Interviewer: The target is a bacterial ATPase, or possibly one domain of it: MKLVVVGNEEECLGFSLAGVEGLVVEEESMFIERMQQLFNDKEVGVIAVADRYFSLFSDRFSGVVKQRAIPAVVFIPSMDGTHHQSSLKEYLASILGIQL

The starting design is a 65-residue minibinder: SSAEEFLAEVERIIGPEETRRLLREQLDEYPDAFERFRRRFPHLSPEESAIVELVFMLAAHLRRQ

Modelled complex:
């Protein structure tokens, strides 16, 4: 079973560096077609969707998600912004309540 | 926060015990793939970076299923 990222070219390329399969979407009609393709793919367990598509997904696919346990759909942030990370491990530990 | 919500979804998908195990492994062993990702997107906030790491961990977990 696999996770597929749905996003723009840069997002998909970035995730491919870790061997995560991406499906590039440039416009809303393509988003709808690609999501339908993924919902029909038995190998797909999780779809990680760029959050710019949250409203479109909710409008067109909320019924499908309610009827199915697999695939799960999660939303990822856009890949822009200024990075200020002194200790990523400490940040994750504080959010998760995990002792490092 | 967005990372907390994303983590809740990861826990729903793979369970809390497996989530803690994967996070512990990731925090102990930082894979080169995450470093290459961060070099390509140096502007990510700590929250965004955490979500990306959770995506990588979840993807790796699913490949082992």
């Amino acid at each position: 079973m696999k996770l597929v990222v749905v996003g723009n070219e840069e997002e998909c390329l970035g995730f491919s560096l870790a061997g995560v399969e991406g499906l590039v979407v440039e416009e809303e009609s393509m988003f709808i077609e690609r999501m339908q393709q993924l919902f029909n793919d038995k190998e797909v367990g999780v779809i990680a969707v760029a959050d710019r598509y949250f409203s479109l997904f909710s409008d067109r696919f909320s019924g499908v998600v309610k009827q199915r346990a697999i695939p799960a759909v999660v939303f990822i942030p856009s890949m822009d912004g200024t990075h200020h990370q002194s200790s990523l491990k400490e940040y994750l530990a504080s959010i998760l309540g995990i002792q490092l | 926060s967005s990372a907390e919500e994303f983590l809740a979804e990861v826990e729903r998908i793979i369970g809390p015990e497996e989530t803690r195990r994967l996070l512990r492994e990731q925090l102990d062993e930082y894979p080169d793939a995450f470093e290459r990702f961060r070099r390509r997107f140096p502007h990510l906030s700590p929250e965004e970076s955490a979500i990306v790491e959770l995506v990588f961990m979840l993807a790796a977990h699913l490949r082992r299923q």

Where do the two meet?

Designer: The binder's fourth helix lies across a largely hydrophobic surface that includes the target's Leu3, Phe15, Val20, Val46 and Pro77. Its third helix and the following loop cover target Gly14, Ala18 and Met79, while its first helix reaches target Ala72 and Val74. Other contacts extend to the target's tail, from Leu88 to Leu96. All the structures and binding outcomes here come from computation, and none has been measured.

Interviewer: Each trial is compared with the reference, the best design so far. What happens with F41Y/E47R?

Designer: Binder Phe41, in a loop, touches target Glu10, Gly14 and Met79, and binder Glu47, in the fourth helix, touches target Tyr91. The pair ranks far lower, with no reliable pose. The added hydroxyl or the charge reversal could be responsible.

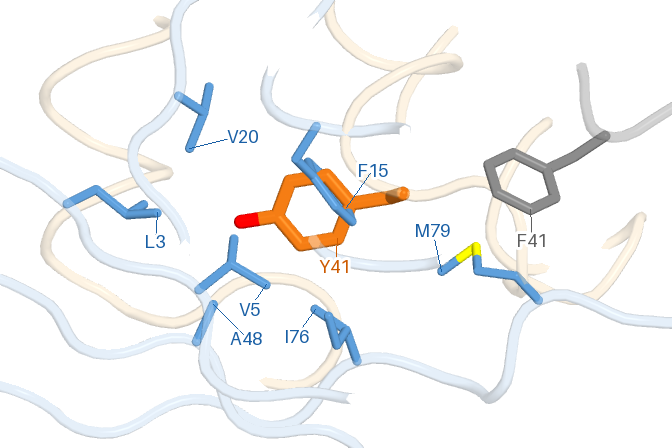
F41Y near target Phe15 and Met79, with the old side chain gray, the new one orange and target residues blue. Throughout, dashed lines are the polar contacts of just the one model drawn; only those that persist from model to model count as bonds in the text.

Interviewer: And E48R?

Designer: Binder Glu48, in the fourth helix, rests against target Pro77. Arginine is predicted to impair binding severely, and the binder's placement becomes uncertain. A longer, oppositely charged side chain may fit poorly here, though a proline contact alone doesn't explain a preference for glutamate.

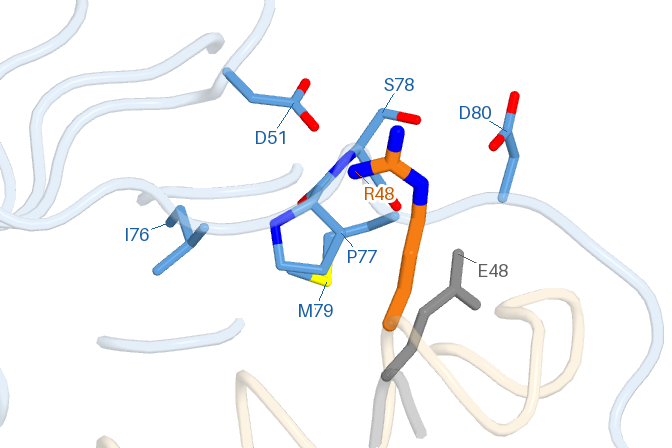
E48R near target Asp51, Pro77 and Asp80.

Interviewer: What about E53F, on the same helix?

Designer: Binder Glu53 touches target Leu88. Predicted affinity decreases sharply, and no dependable complex emerges. Phenylalanine might seem a natural partner for leucine, but the ring may be too bulky, or the binder may need the charge.

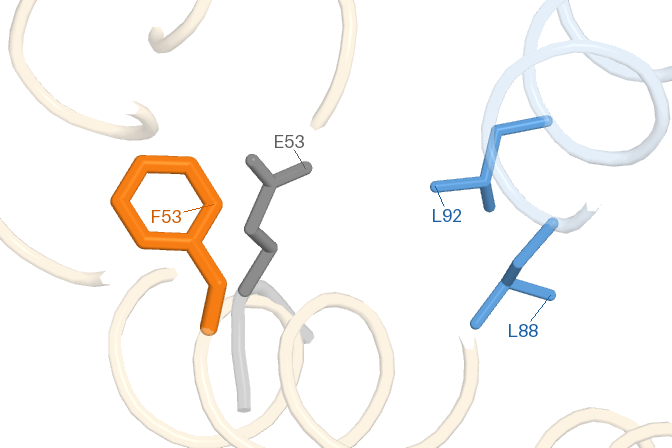
E53F beside target Leu88 and Leu92.

Interviewer: How do they behave together, as E48R/E53F?

Designer: Both binder glutamates go, the ones against target Pro77 and Leu88. The combination is far inferior by the score and has no settled pose. Neither replacement compensates for the other.

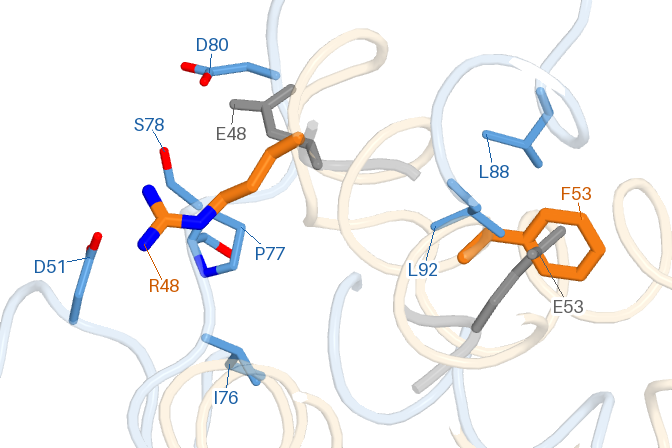
E48R/E53F with target Pro77, Leu88 and Leu92.

Interviewer: What does L23I do?

Designer: Binder Leu23, in the second helix, meets target Leu96. The variant ranks lower, and its docking is uncertain. Isoleucine is equally greasy but branches nearer the backbone, which may suit the helix or its packing less well.

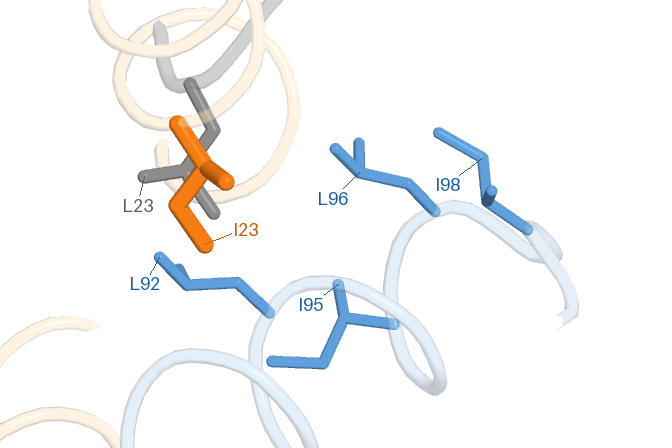
L23I near target Leu92, Ile95 and Leu96.

Interviewer: How does Y30F/H43N fare?

Designer: Both are binder loop residues. Tyr30 has no consistent target contact, and His43 touches target Thr82. Predicted affinity increases greatly, so this becomes the reference.

Neither new side chain holds a steady contact with the target. Elsewhere, binder Phe6 gains target Ile76, binder Phe41 trades target Gly14 for Glu11, and binder Leu62 stops packing against target Met1. The loops may now seat the helices better, but the contacts don't explain the gain, and neither replacement can be credited alone.

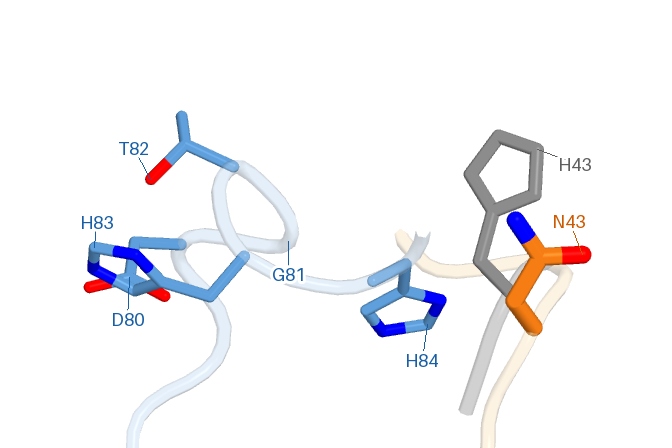
H43N near target Thr82 and His83.

Interviewer: On that background, what about F56M/L62A?

Designer: Both lie in the binder's fourth helix. Phe56 covers target Phe15 and Ala18. Leu62 touches target Lys2, Leu3 and Val46, and its backbone hydrogen-bonds to that of target Met1. The pair is predicted to diminish binding greatly, leaving no credible pose. Losing an aromatic ring and most of a leucine probably strips away hydrophobic packing, in unknown shares.

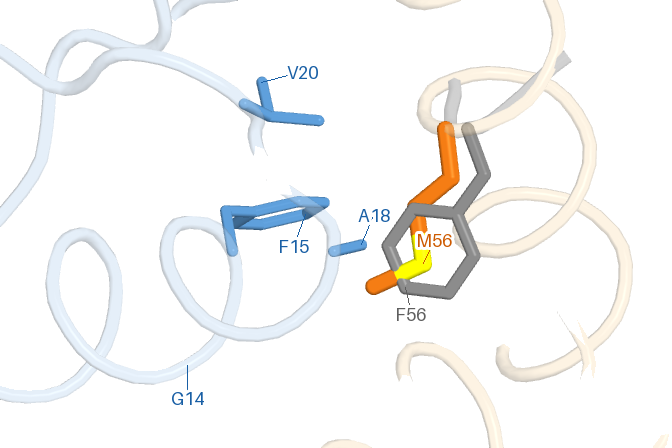
F56M near target Phe15, Ala18 and Val20.

Interviewer: And A33P/E48R?

Designer: Binder Ala33, in the third helix, touches target Ala18, and binder Glu48 still meets target Pro77. This ranks far lower, without a trustworthy pose. Proline can distort a helix, but E48R was heavily penalized alone on the starting design, so the proline's effect is unclear.

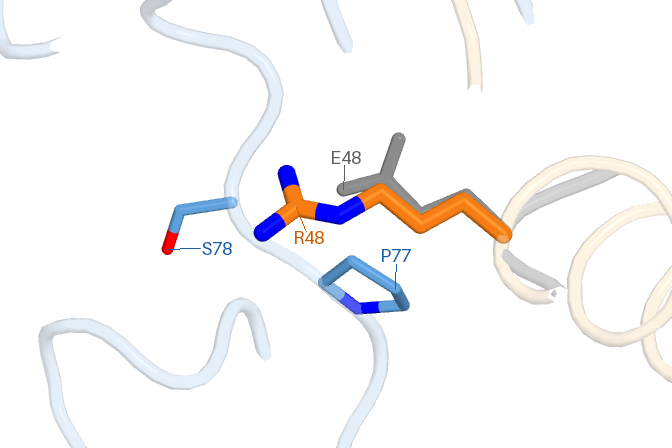
E48R beside target Pro77 and Ser78.

Interviewer: What comes of R40K?

Designer: Binder Arg40, in the third helix, forms a salt bridge with target Glu10 and touches target Leu13. Lysine is predicted to boost binding, and joins Y30F/H43N in the reference.

It keeps the salt bridge and packs against target Glu10, Leu13 and Gly14, although binder Arg36 loses its hydrogen bond to the backbone of target Leu17. The slimmer side chain probably lies closer along the target's helix while delivering the same charge.

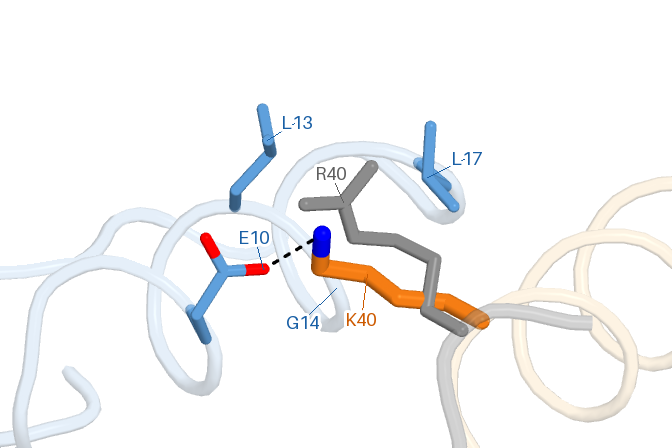
R40K with target Glu10, Leu13, Gly14 and Leu17.

Interviewer: How about L62Q?

Designer: Binder Leu62 sits against target Lys2, Leu3 and Val46, with its backbone bond to target Met1. Glutamine is far inferior by the score, and the pose is unresolved. A polar amide is probably a poor match for leucine and valine. That agrees with the earlier pair containing L62A, which also removed hydrophobic surface here.

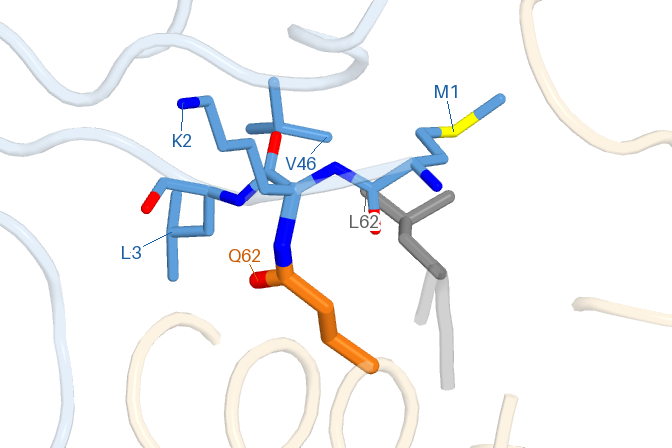
L62Q among target Met1, Lys2, Leu3 and Val46.

Interviewer: And L58D, one helical turn back?

Designer: Binder Leu58 also contacts target Leu3 and Val46. Predicted affinity decreases steeply, with no convincing arrangement of the chains. Aspartate would have to shed water to enter this greasy patch, and neither of those side chains can offset its charge.

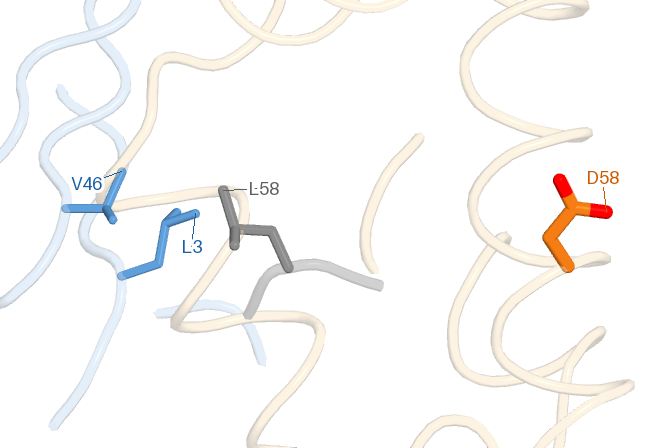
L58D beside target Leu3 and Val46.

Interviewer: What is the result of F37Y?

Designer: Binder Phe37, in the third helix, lies against target Gly14, Phe15 and Met79. Tyrosine ranks far lower and yields no firm pose. Glycine lets a ring come very close to the target's helix, so the hydroxyl may lack both room and a hydrogen-bond partner.

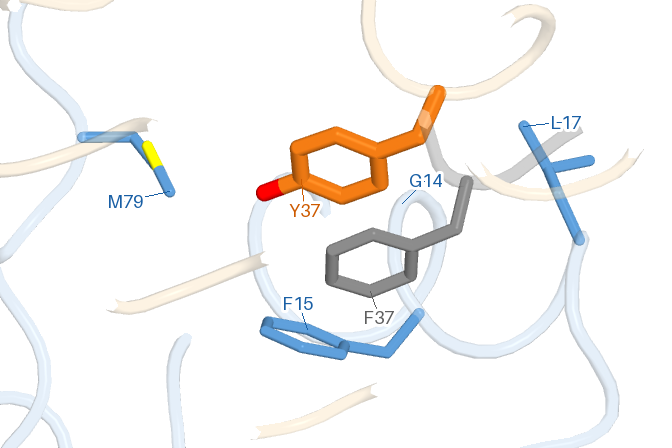
F37Y with target Gly14, Phe15 and Met79.

Interviewer: And F37W?

Designer: It replaces the same binder ring over target Gly14, Phe15 and Met79. Tryptophan is predicted to impair binding badly, and its placement is unreliable. Both larger aromatics lose ground, which suggests a space closely fitted to phenylalanine.

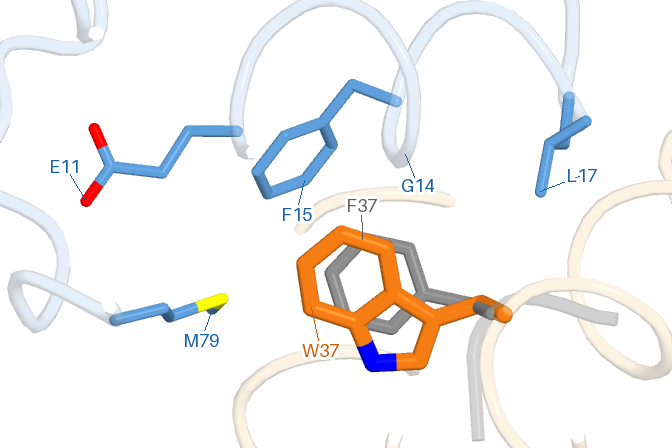
F37W near target Glu11, Gly14, Phe15 and Met79.

Interviewer: What about E9Y/F37L?

Designer: Binder Glu9, in the first helix, touches target Val74, and binder Phe37 has those same three partners. The pair is markedly inferior by the score, with no clear docking. Leucine may underfill the ring's space, which would fit a need for a particular shape, but the tyrosine could also be the cause.

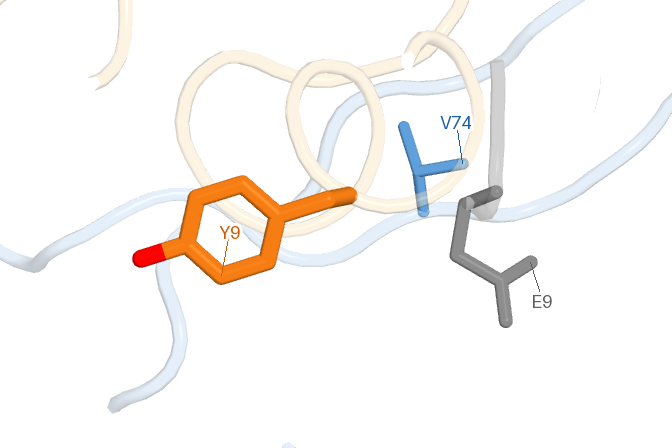
E9Y beside target Val74.

Interviewer: How does L44I compare?

Designer: Binder Leu44, in the loop before the fourth helix, touches target Met79. The variant ranks about level, so the reference keeps leucine. Isoleucine preserves that contact, while the backbone bond between binder Leu62 and target Met1 disappears. The loop seems to accept either branched hydrophobic shape.

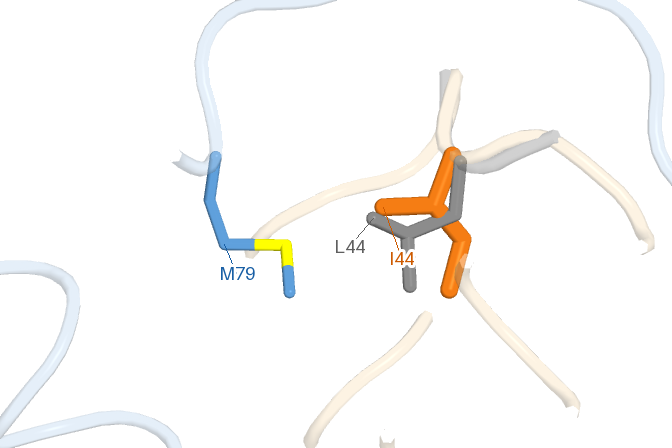
L44I beside target Met79.

Interviewer: What happens with F56Y/R63M?

Designer: Binder Phe56 covers target Phe15 and Ala18, and binder Arg63, near the end of the fourth helix, hydrogen-bonds to the backbone of target Gly19. Predicted affinity decreases substantially, and no pose can be trusted. Tyrosine may bury a hydroxyl, and methionine's side chain cannot donate that hydrogen bond. Either could account for the drop.

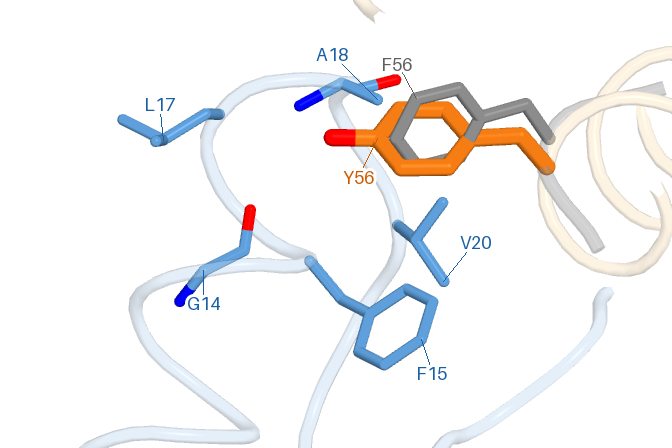
F56Y near target Phe15, Ala18 and Val20.

Interviewer: And A59Y?

Designer: Binder Ala59, in the fourth helix, sits against target Leu3 and Val20. Tyrosine is predicted to diminish binding sharply, with no well-defined complex. Where a methyl group already reaches the target, a large ring probably pushes the helix away.

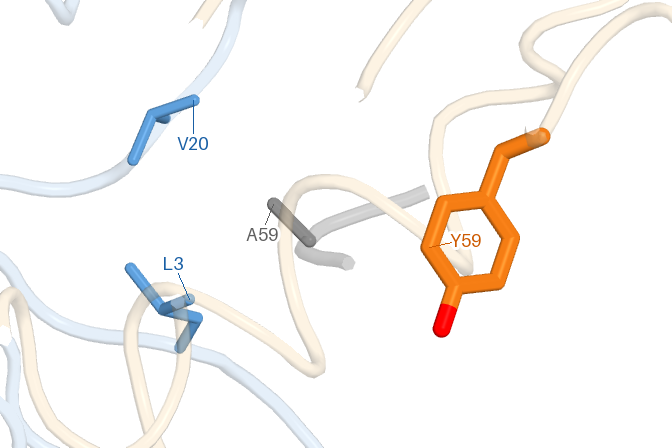
A59Y with target Leu3 and Val20.

Interviewer: What does F41W do?

Designer: Binder Phe41 now touches target Glu10 and Met79. Tryptophan ranks far lower, and the binder has no secure placement. The double ring may crowd this spot. The earlier pair containing F41Y also enlarged the residue, though its second replacement clouds that comparison.

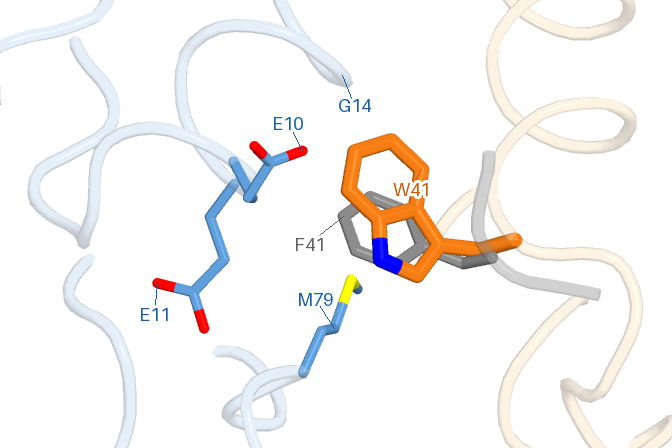
F41W near target Glu10, Glu11, Gly14 and Met79.

Interviewer: Which design comes out best overall?

Designer: The one carrying Y30F/R40K/H43N. It is far superior to the start by the score, and its interface is predicted with confidence. Its sequence is: SSAEEFLAEVERIIGPEETRRLLREQLDEFPDAFERFRRKFPNLSPEESAIVELVFMLAAHLRRQ

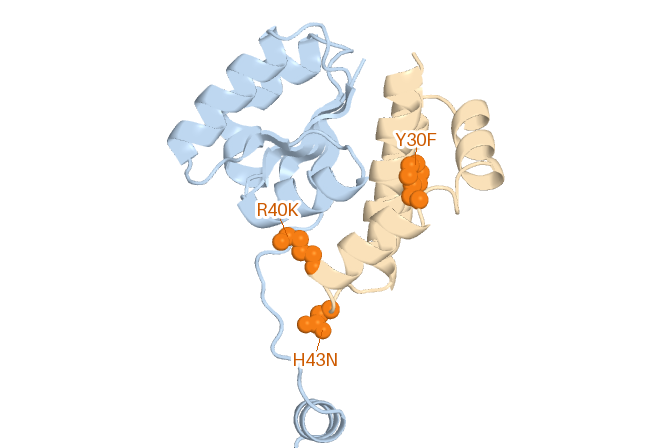
The final complex, with the target pale blue, the binder pale orange and the side chains that differ from the start as orange spheres.

Interviewer: So what does this target want from a binder?

Designer: The predictions favor a closely fitted hydrophobic face with polar contacts at its edges. On the binder's fourth helix, that means leucines at 58 and 62 against target Leu3 and Val46, and a small residue at 59. Binder Val52, Val55 and Phe56 gather around target Phe15, though none was varied alone. Phenylalanine is favored at binder positions 37 and 41, and either leucine or isoleucine at 44, all touching target Met79. Binder Phe6 and Ile13 extend the face over the target's strands.

At the rim, the predictions favor binder Lys40 paired with target Glu10, and retaining binder Glu48, Glu53 and Leu23. Binder Phe30 and Asn43 are favored as a pair, despite making no steady contact. The starting contacts with the target's tail are absent from the final model, so they appear dispensable. The changes to avoid are polar or charged side chains against target Leu3 and Val46, larger rings at binder positions 37 and 41, and bulk at 59.